Side-chain changes in a minibinder against an Arenibacter cupin domain-containing protein

The target, a cupin domain-containing protein from Arenibacter, has the sequence: MSQMTKAYIAQPGTSELRWTGETSTYFLATGGLTGETICVVEEQAIRGESIPLHKHDDMECFYILEGEVMFYFGVEPGTEARAGAFVHIPGNTIHGFRIESEIARYLILTTPRHGEFYRAISLPATRATIGDEIIAQACQKYEVELVGPLPN

The starting design, a helical minibinder of 94 residues, has the sequence: MNKYLNKYYELAQEKYDESEEKTIDTQVDALQAALEEFVENVNVEEITADEAQGVVTNLYAIKEDLADYADEEFEEVFESALEFFEELVEEKRQ

The site has two parts. One runs along the target's Q11–E16 loop into the strand residues L17, R18 and W19, with Y26 nearby, and the other is the loop from L123 to A128. At the start, the binder's helix 3 lies along the first part, its helix 1 reaches both, and L31 of helix 2 sits by target A125. All structures here are computed, and calculation rather than experiment decides whether a mutation strengthens binding, weakens it or leaves it unchanged. Mutations always refer to the binder, and each round is compared with the reference, the best design up to that point.

Round 1 introduces A61L in helix 3, which is predicted to destabilize the complex. Leucine rests against target E16 as alanine does, while binder T57 loses contact with that glutamate. New contacts between binder M1 and target P12, G13 and Y26 do not compensate. A larger hydrophobic group may be a poor neighbour for the charged E16, and alanine stays.

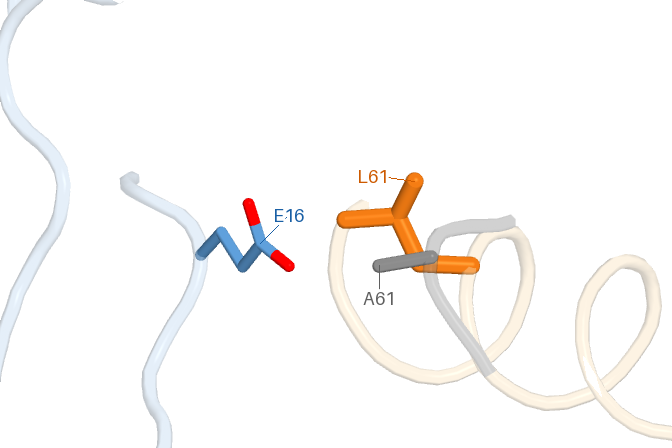
A61L beside target E16, with the old side chain in gray, the new one in orange and target residues in blue, as in every close-up. Only one of the repeated predictions is pictured each time, with dashes for its possible hydrogen bonds; only those that persist from model to model count as bonds in the text.

Round 2 combines M1D at the N-terminus with D50N in helix 3, and the design ranks about level with the reference. Methionine only grazes target G13 and Y26, and aspartate grazes Y26 alone. At position 50, the neutral amide lies against target Q11 and T14 just as the acid does, suggesting that this contact needs no charge. Neither mutation is kept.

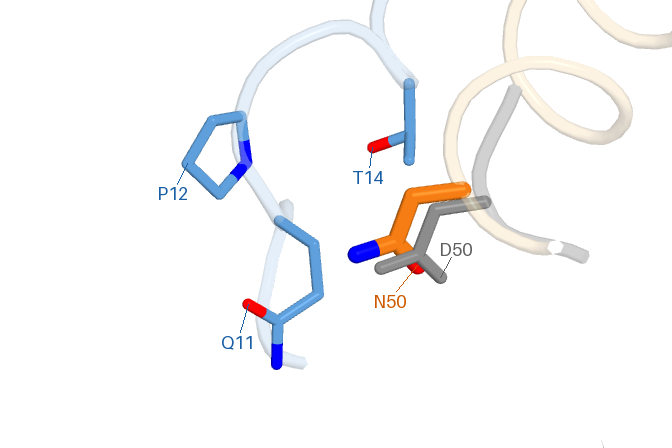
D50N with target Q11, P12 and T14.

In round 3, Y9M in helix 1 is predicted to stabilize the complex. Tyrosine contacts target L17, P124 and A125 and forms a hydrogen bond to the P124 backbone. Methionine gives up P124, retains L17 and A125, and reaches target W19. A flexible, nonpolar chain probably fits this hydrophobic patch well enough to outweigh the lost bond. The variant becomes the reference.

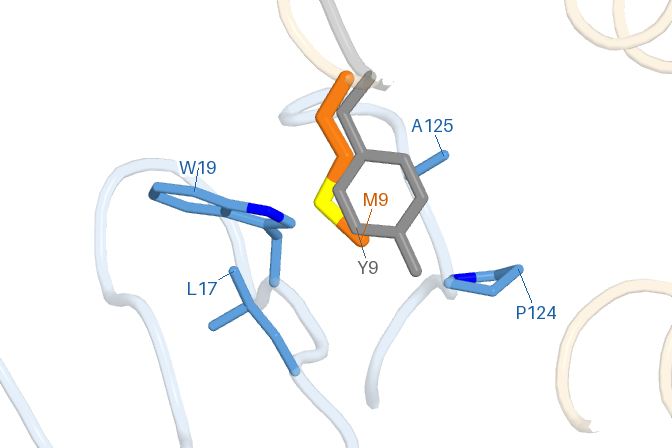
Y9M among target L17, W19, P124 and A125.

Round 4 makes N58D in helix 3, and the design ranks far lower. Asparagine lies against target E16 and forms hydrogen bonds with the backbone of target S15 and L17. With aspartate, the binder can no longer be placed reliably. Although similar in shape, aspartate lacks the amide's hydrogen-bond donor and brings a negative charge toward E16, either of which could account for the loss. Asparagine remains.

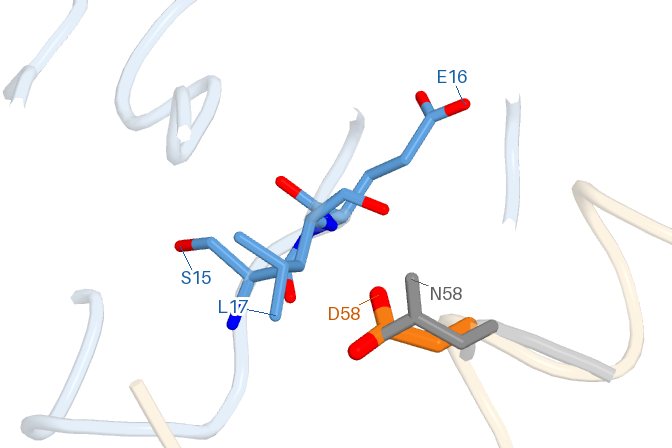
N58D, overlaid on the earlier design's pose, with target S15, E16 and L17.

L31H, the helix 2 mutation of round 5, is expected to help. Leucine only brushes target A125, whereas histidine settles against target P124, plausibly because a flat ring suits the face of a proline. Helix 1 also engages differently: M9 adds contact with P124 and a backbone-to-backbone hydrogen bond with target T126, and binder E10 meets T126. Binder Q13 lets go of target T126 and R127, and T57 of target E16. The benefit may owe as much to this rearrangement as to the ring itself. H31 joins M9 in the reference.

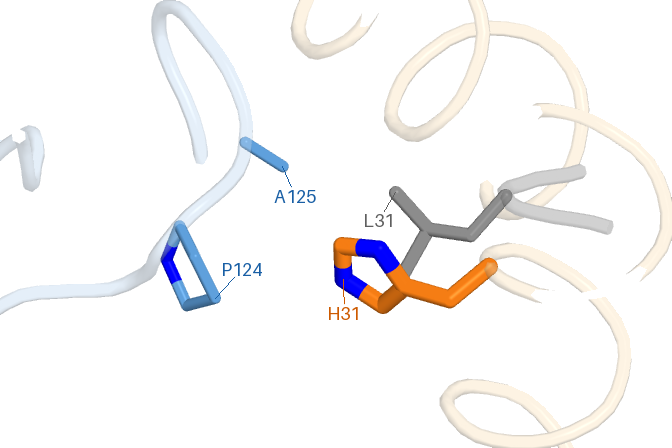
L31H next to target P124 and A125.

Round 6 tests E10T in helix 1, which is predicted to destabilize the complex strongly. Glutamate leans on target T126, but the shorter threonine makes no lasting contact. Binder M9 and H31 both leave target P124, and the backbone bond from M9 to T126 disappears, while binder Q13 and Y16 take up T126 as in the starting design. Threonine may lack the reach to hold the newer arrangement, and its branched side chain is also less suited to a helix. E10 is retained.

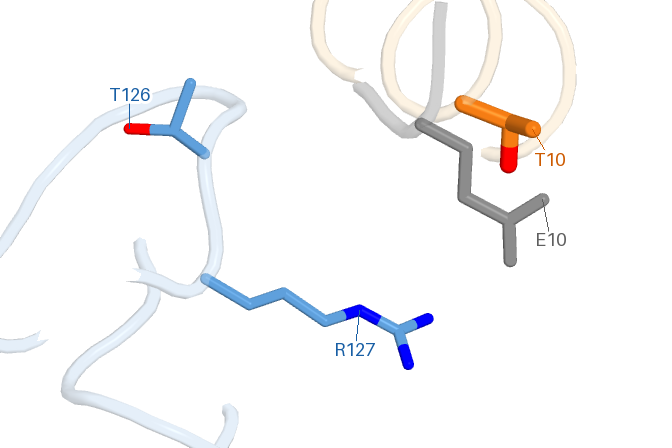
E10T with target T126 and R127.

With N2S in round 7, the design ranks much lower. In the binder's N-terminal loop, asparagine sits against target G13 and makes a hydrogen bond to its backbone, whereas serine merely skims target Y26. Farther away, M9 loses its bond to target T126, E10 its contact with T126, and H31 its contact with target P124, although T57 regains target E16. This suggests that the anchor at G13 helps position the binder across both parts of the site. The mutation is discarded.

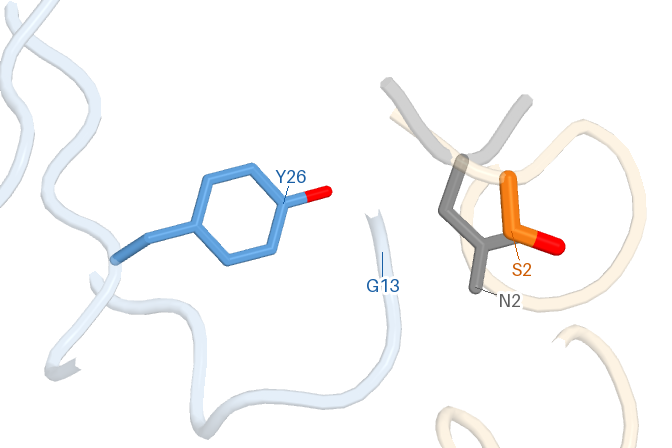
N2S near target G13 and Y26.

Round 8 pairs D50P with Q53E, both in helix 3, and the predicted stability is essentially unchanged. Proline trades aspartate's contact with target Q11 and T14 for a light touch on target P12, G13 and T14. Glutamate rests on T14 as glutamine does. This end of the helix appears tolerant, though the two effects cannot be separated, and the reference stands.

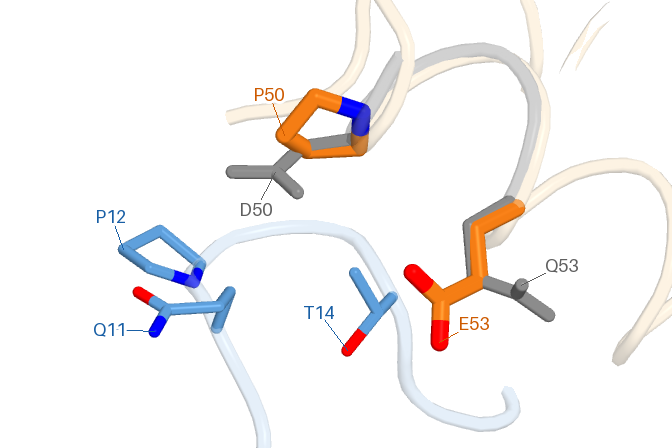
D50P and Q53E alongside target Q11, P12 and T14.

Round 9 brings Q27R in helix 2 together with L66M in helix 3, and the pair ranks higher. Glutamine scarcely reaches target L123, but arginine lies against it, presumably using the aliphatic part of its longer chain. Binder Q13 also gains contact with target A125. Position 66 has no persistent target contact as either leucine or methionine. Arginine makes the visible difference at the interface, but an effect of M66 within the binder is possible, so the credit belongs to the pair. Both enter the reference.

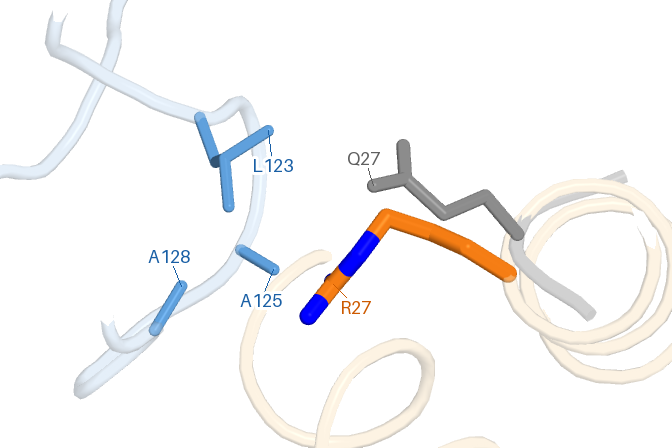
Q27R with target L123, A125 and A128.

In round 10, Q53L and N58F in helix 3 are together expected to hurt severely. Glutamine 53 contacts target T14 and asparagine 58 bonds to the backbone of target S15 and L17, but the variant yields no dependable model of the complex. Phenylalanine is bulky and cannot form those bonds, so the result is consistent with the need for an amide suggested by N58D. A contribution from Q53L cannot be excluded, and both mutations are dropped.

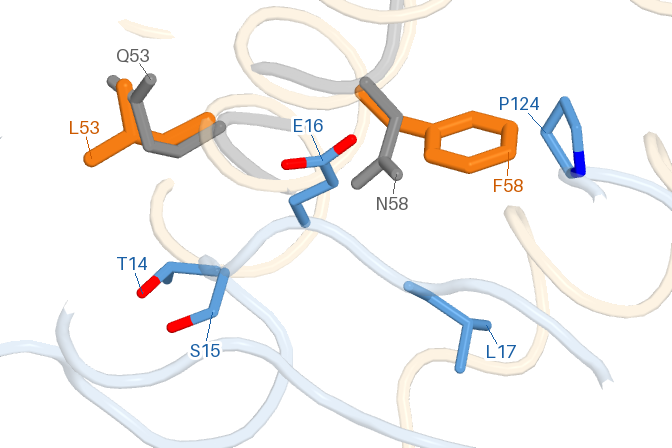
N58F and Q53L, overlaid on the earlier design's pose, with target T14, S15, E16, L17 and P124.

D17Y in helix 1, the mutation of round 11, is expected neither to help nor to hurt. The aspartate makes no consistent contact with the target, and tyrosine only just reaches target R127. The position seems too peripheral for a larger side chain to matter, and aspartate stays.

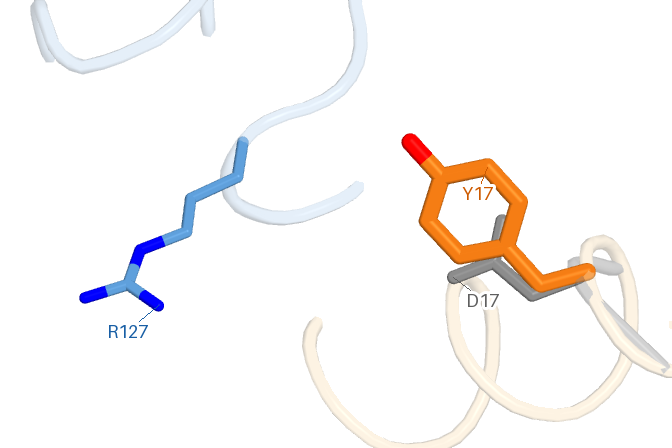
D17Y near target R127.

Round 12 shortens a helix 3 side chain with I62V, and the ranking hardly moves. Valine contacts target P124 as isoleucine does, so the extra carbon appears dispensable. Binder D65 no longer lies close to the like charge of target E16, but this brings no evident gain. The reference keeps isoleucine.

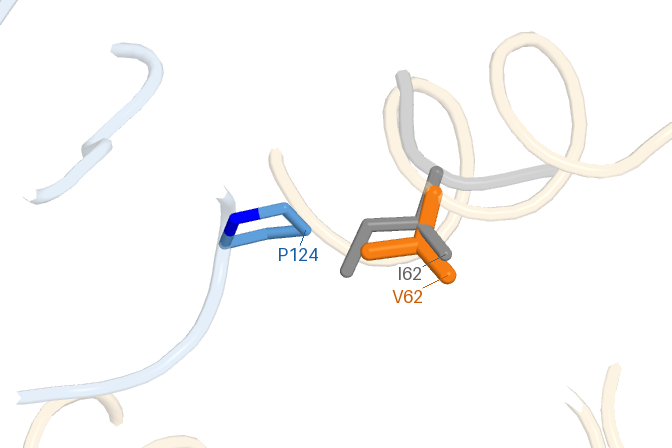
I62V against target P124.

Round 13 makes H31K in helix 2, and a large destabilization is predicted. Lysine preserves histidine's contact with target P124 and adds a hydrogen bond to its backbone, while binder E10 exchanges its packing on target T126 for a hydrogen bond to it and a salt bridge with target R127. However, M9 loses both target A125 and its backbone bond with T126. The new polar interactions, probably exposed to water, seem worth less than the fit of helix 1 that they displace. Histidine is retained.

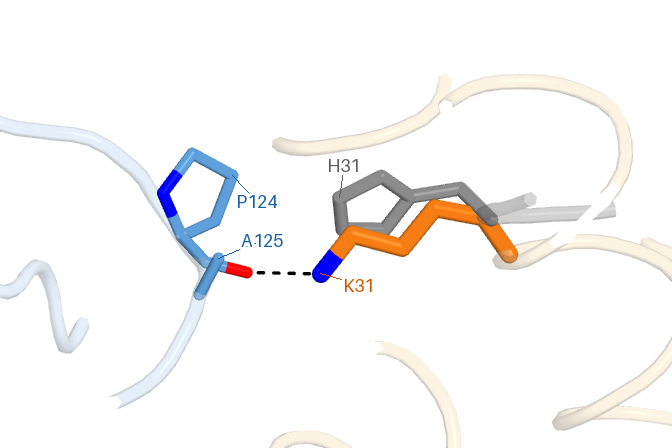
H31K with target P124 and A125.

Round 14 combines M9Q in helix 1 with A61F in helix 3, and the design ranks far below the reference. Glutamine forms a hydrogen bond to target W19 and still touches target A125, but lacks methionine's contacts with target L17 and P124 and its backbone bond with T126. Binder Q13 also leaves target A125 and A128, and R27 leaves target L123. Phenylalanine, like alanine, lies against target E16. Both a polar group in the hydrophobic patch and added bulk at 61, already unfavorable with leucine, could be responsible. Neither is carried forward.

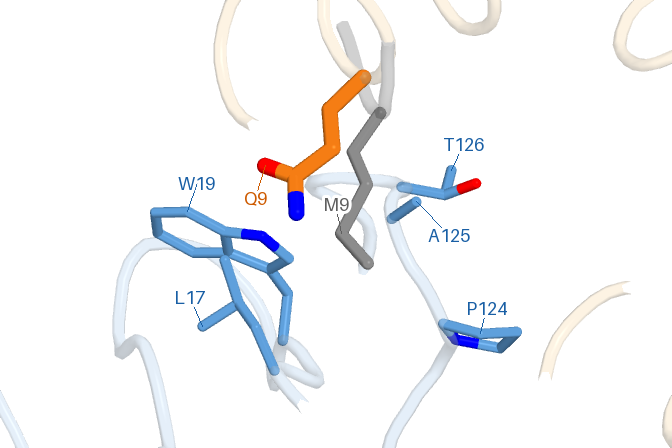
M9Q among target L17, W19, P124, A125 and T126.

In round 15, T57V in helix 3 leaves the predicted stability about the same. Threonine bonds to the backbone of target T14 and contacts target S15. Valine, similar in shape but without the hydroxyl, only brushes these residues and target E16. The contacts do not explain why losing this bond costs so little. Threonine stays.

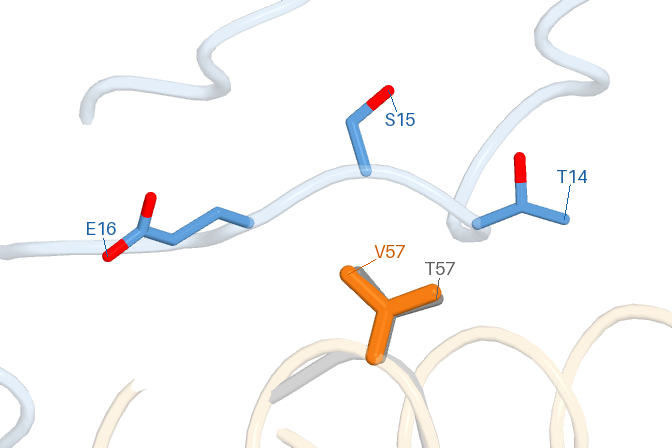
T57V beside target T14, S15 and E16.

Round 16 introduces H31Q in helix 2, which is expected to hurt. Glutamine contacts target A125 in place of histidine's partner, target P124. Binder M9 loses its backbone bond with target T126, binder Q13 its contact with A125, and N2 a backbone hydrogen bond to target Y26, while T57 regains target E16. As with leucine and lysine here, the M9–T126 bond is absent, suggesting that the histidine ring supports the placement of helix 1. The reference is unchanged.

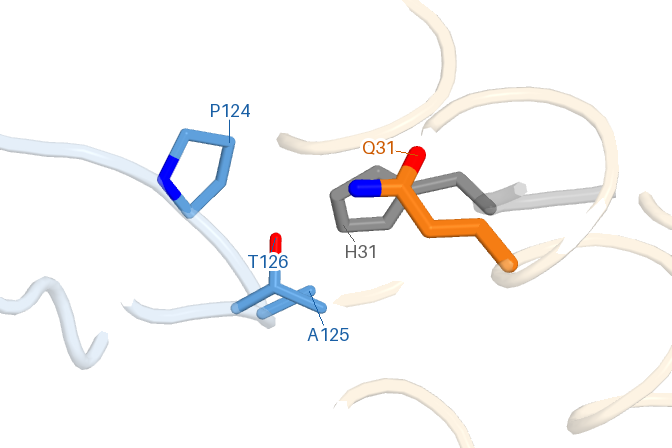
H31Q with target P124, A125 and T126.

The best design overall is that of round 9, which carries Y9M, Q27R, L31H and L66M and ranks far higher than the start, with a confidently predicted interface. Its sequence is: MNKYLNKYMELAQEKYDESEEKTIDTRVDAHQAALEEFVENVNVEEITADEAQGVVTNLYAIKEDMADYADEEFEEVFESALEFFEELVEEKRQ

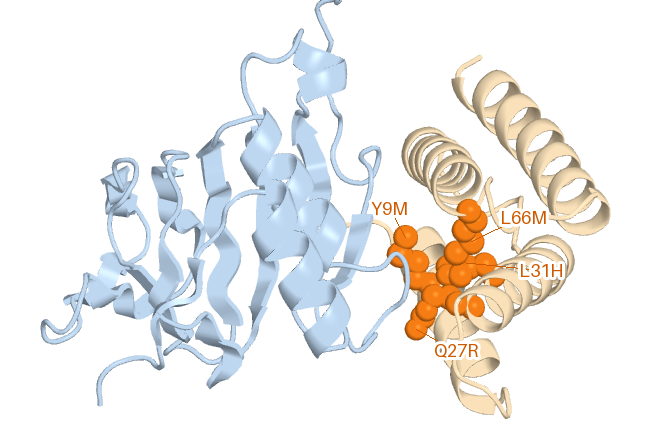
The final complex, with the target in pale blue, the binder in pale orange and the side chains that differ from the start as orange spheres.

The predictions favor a binder that grips the exposed backbone of the target's G13–L17 stretch with neutral amides and fits closely against the L123–A128 loop. Asparagine is preferred at binder position 2, for target G13, and at 58, for target S15 and L17. Position 9 favors a flexible hydrophobic chain, methionine, among target L17, P124 and A125, with its backbone bonded to T126. Histidine at 31 against target P124 and glutamate at 10 against T126 appear to support that fit. Arginine at 27, on target L123, is favored in combination with M66. Binder D65 forms a salt bridge with target R18 in the model, but its value is untested.

The predictions disfavor an acid at 58, shorter side chains at 2 and 10, lysine or glutamine at 31, and hydrophobic bulk at 61 beside target E16. An aromatic at 58 and a polar residue at 9 are also suspect, though each is seen only alongside another mutation. Positions 1, 17, 50, 53, 57 and 62 accept at least some substitutions with little predicted effect. Added hydrogen bonds and salt bridges are not expected to help when they come at the cost of the close fit around binder position 9.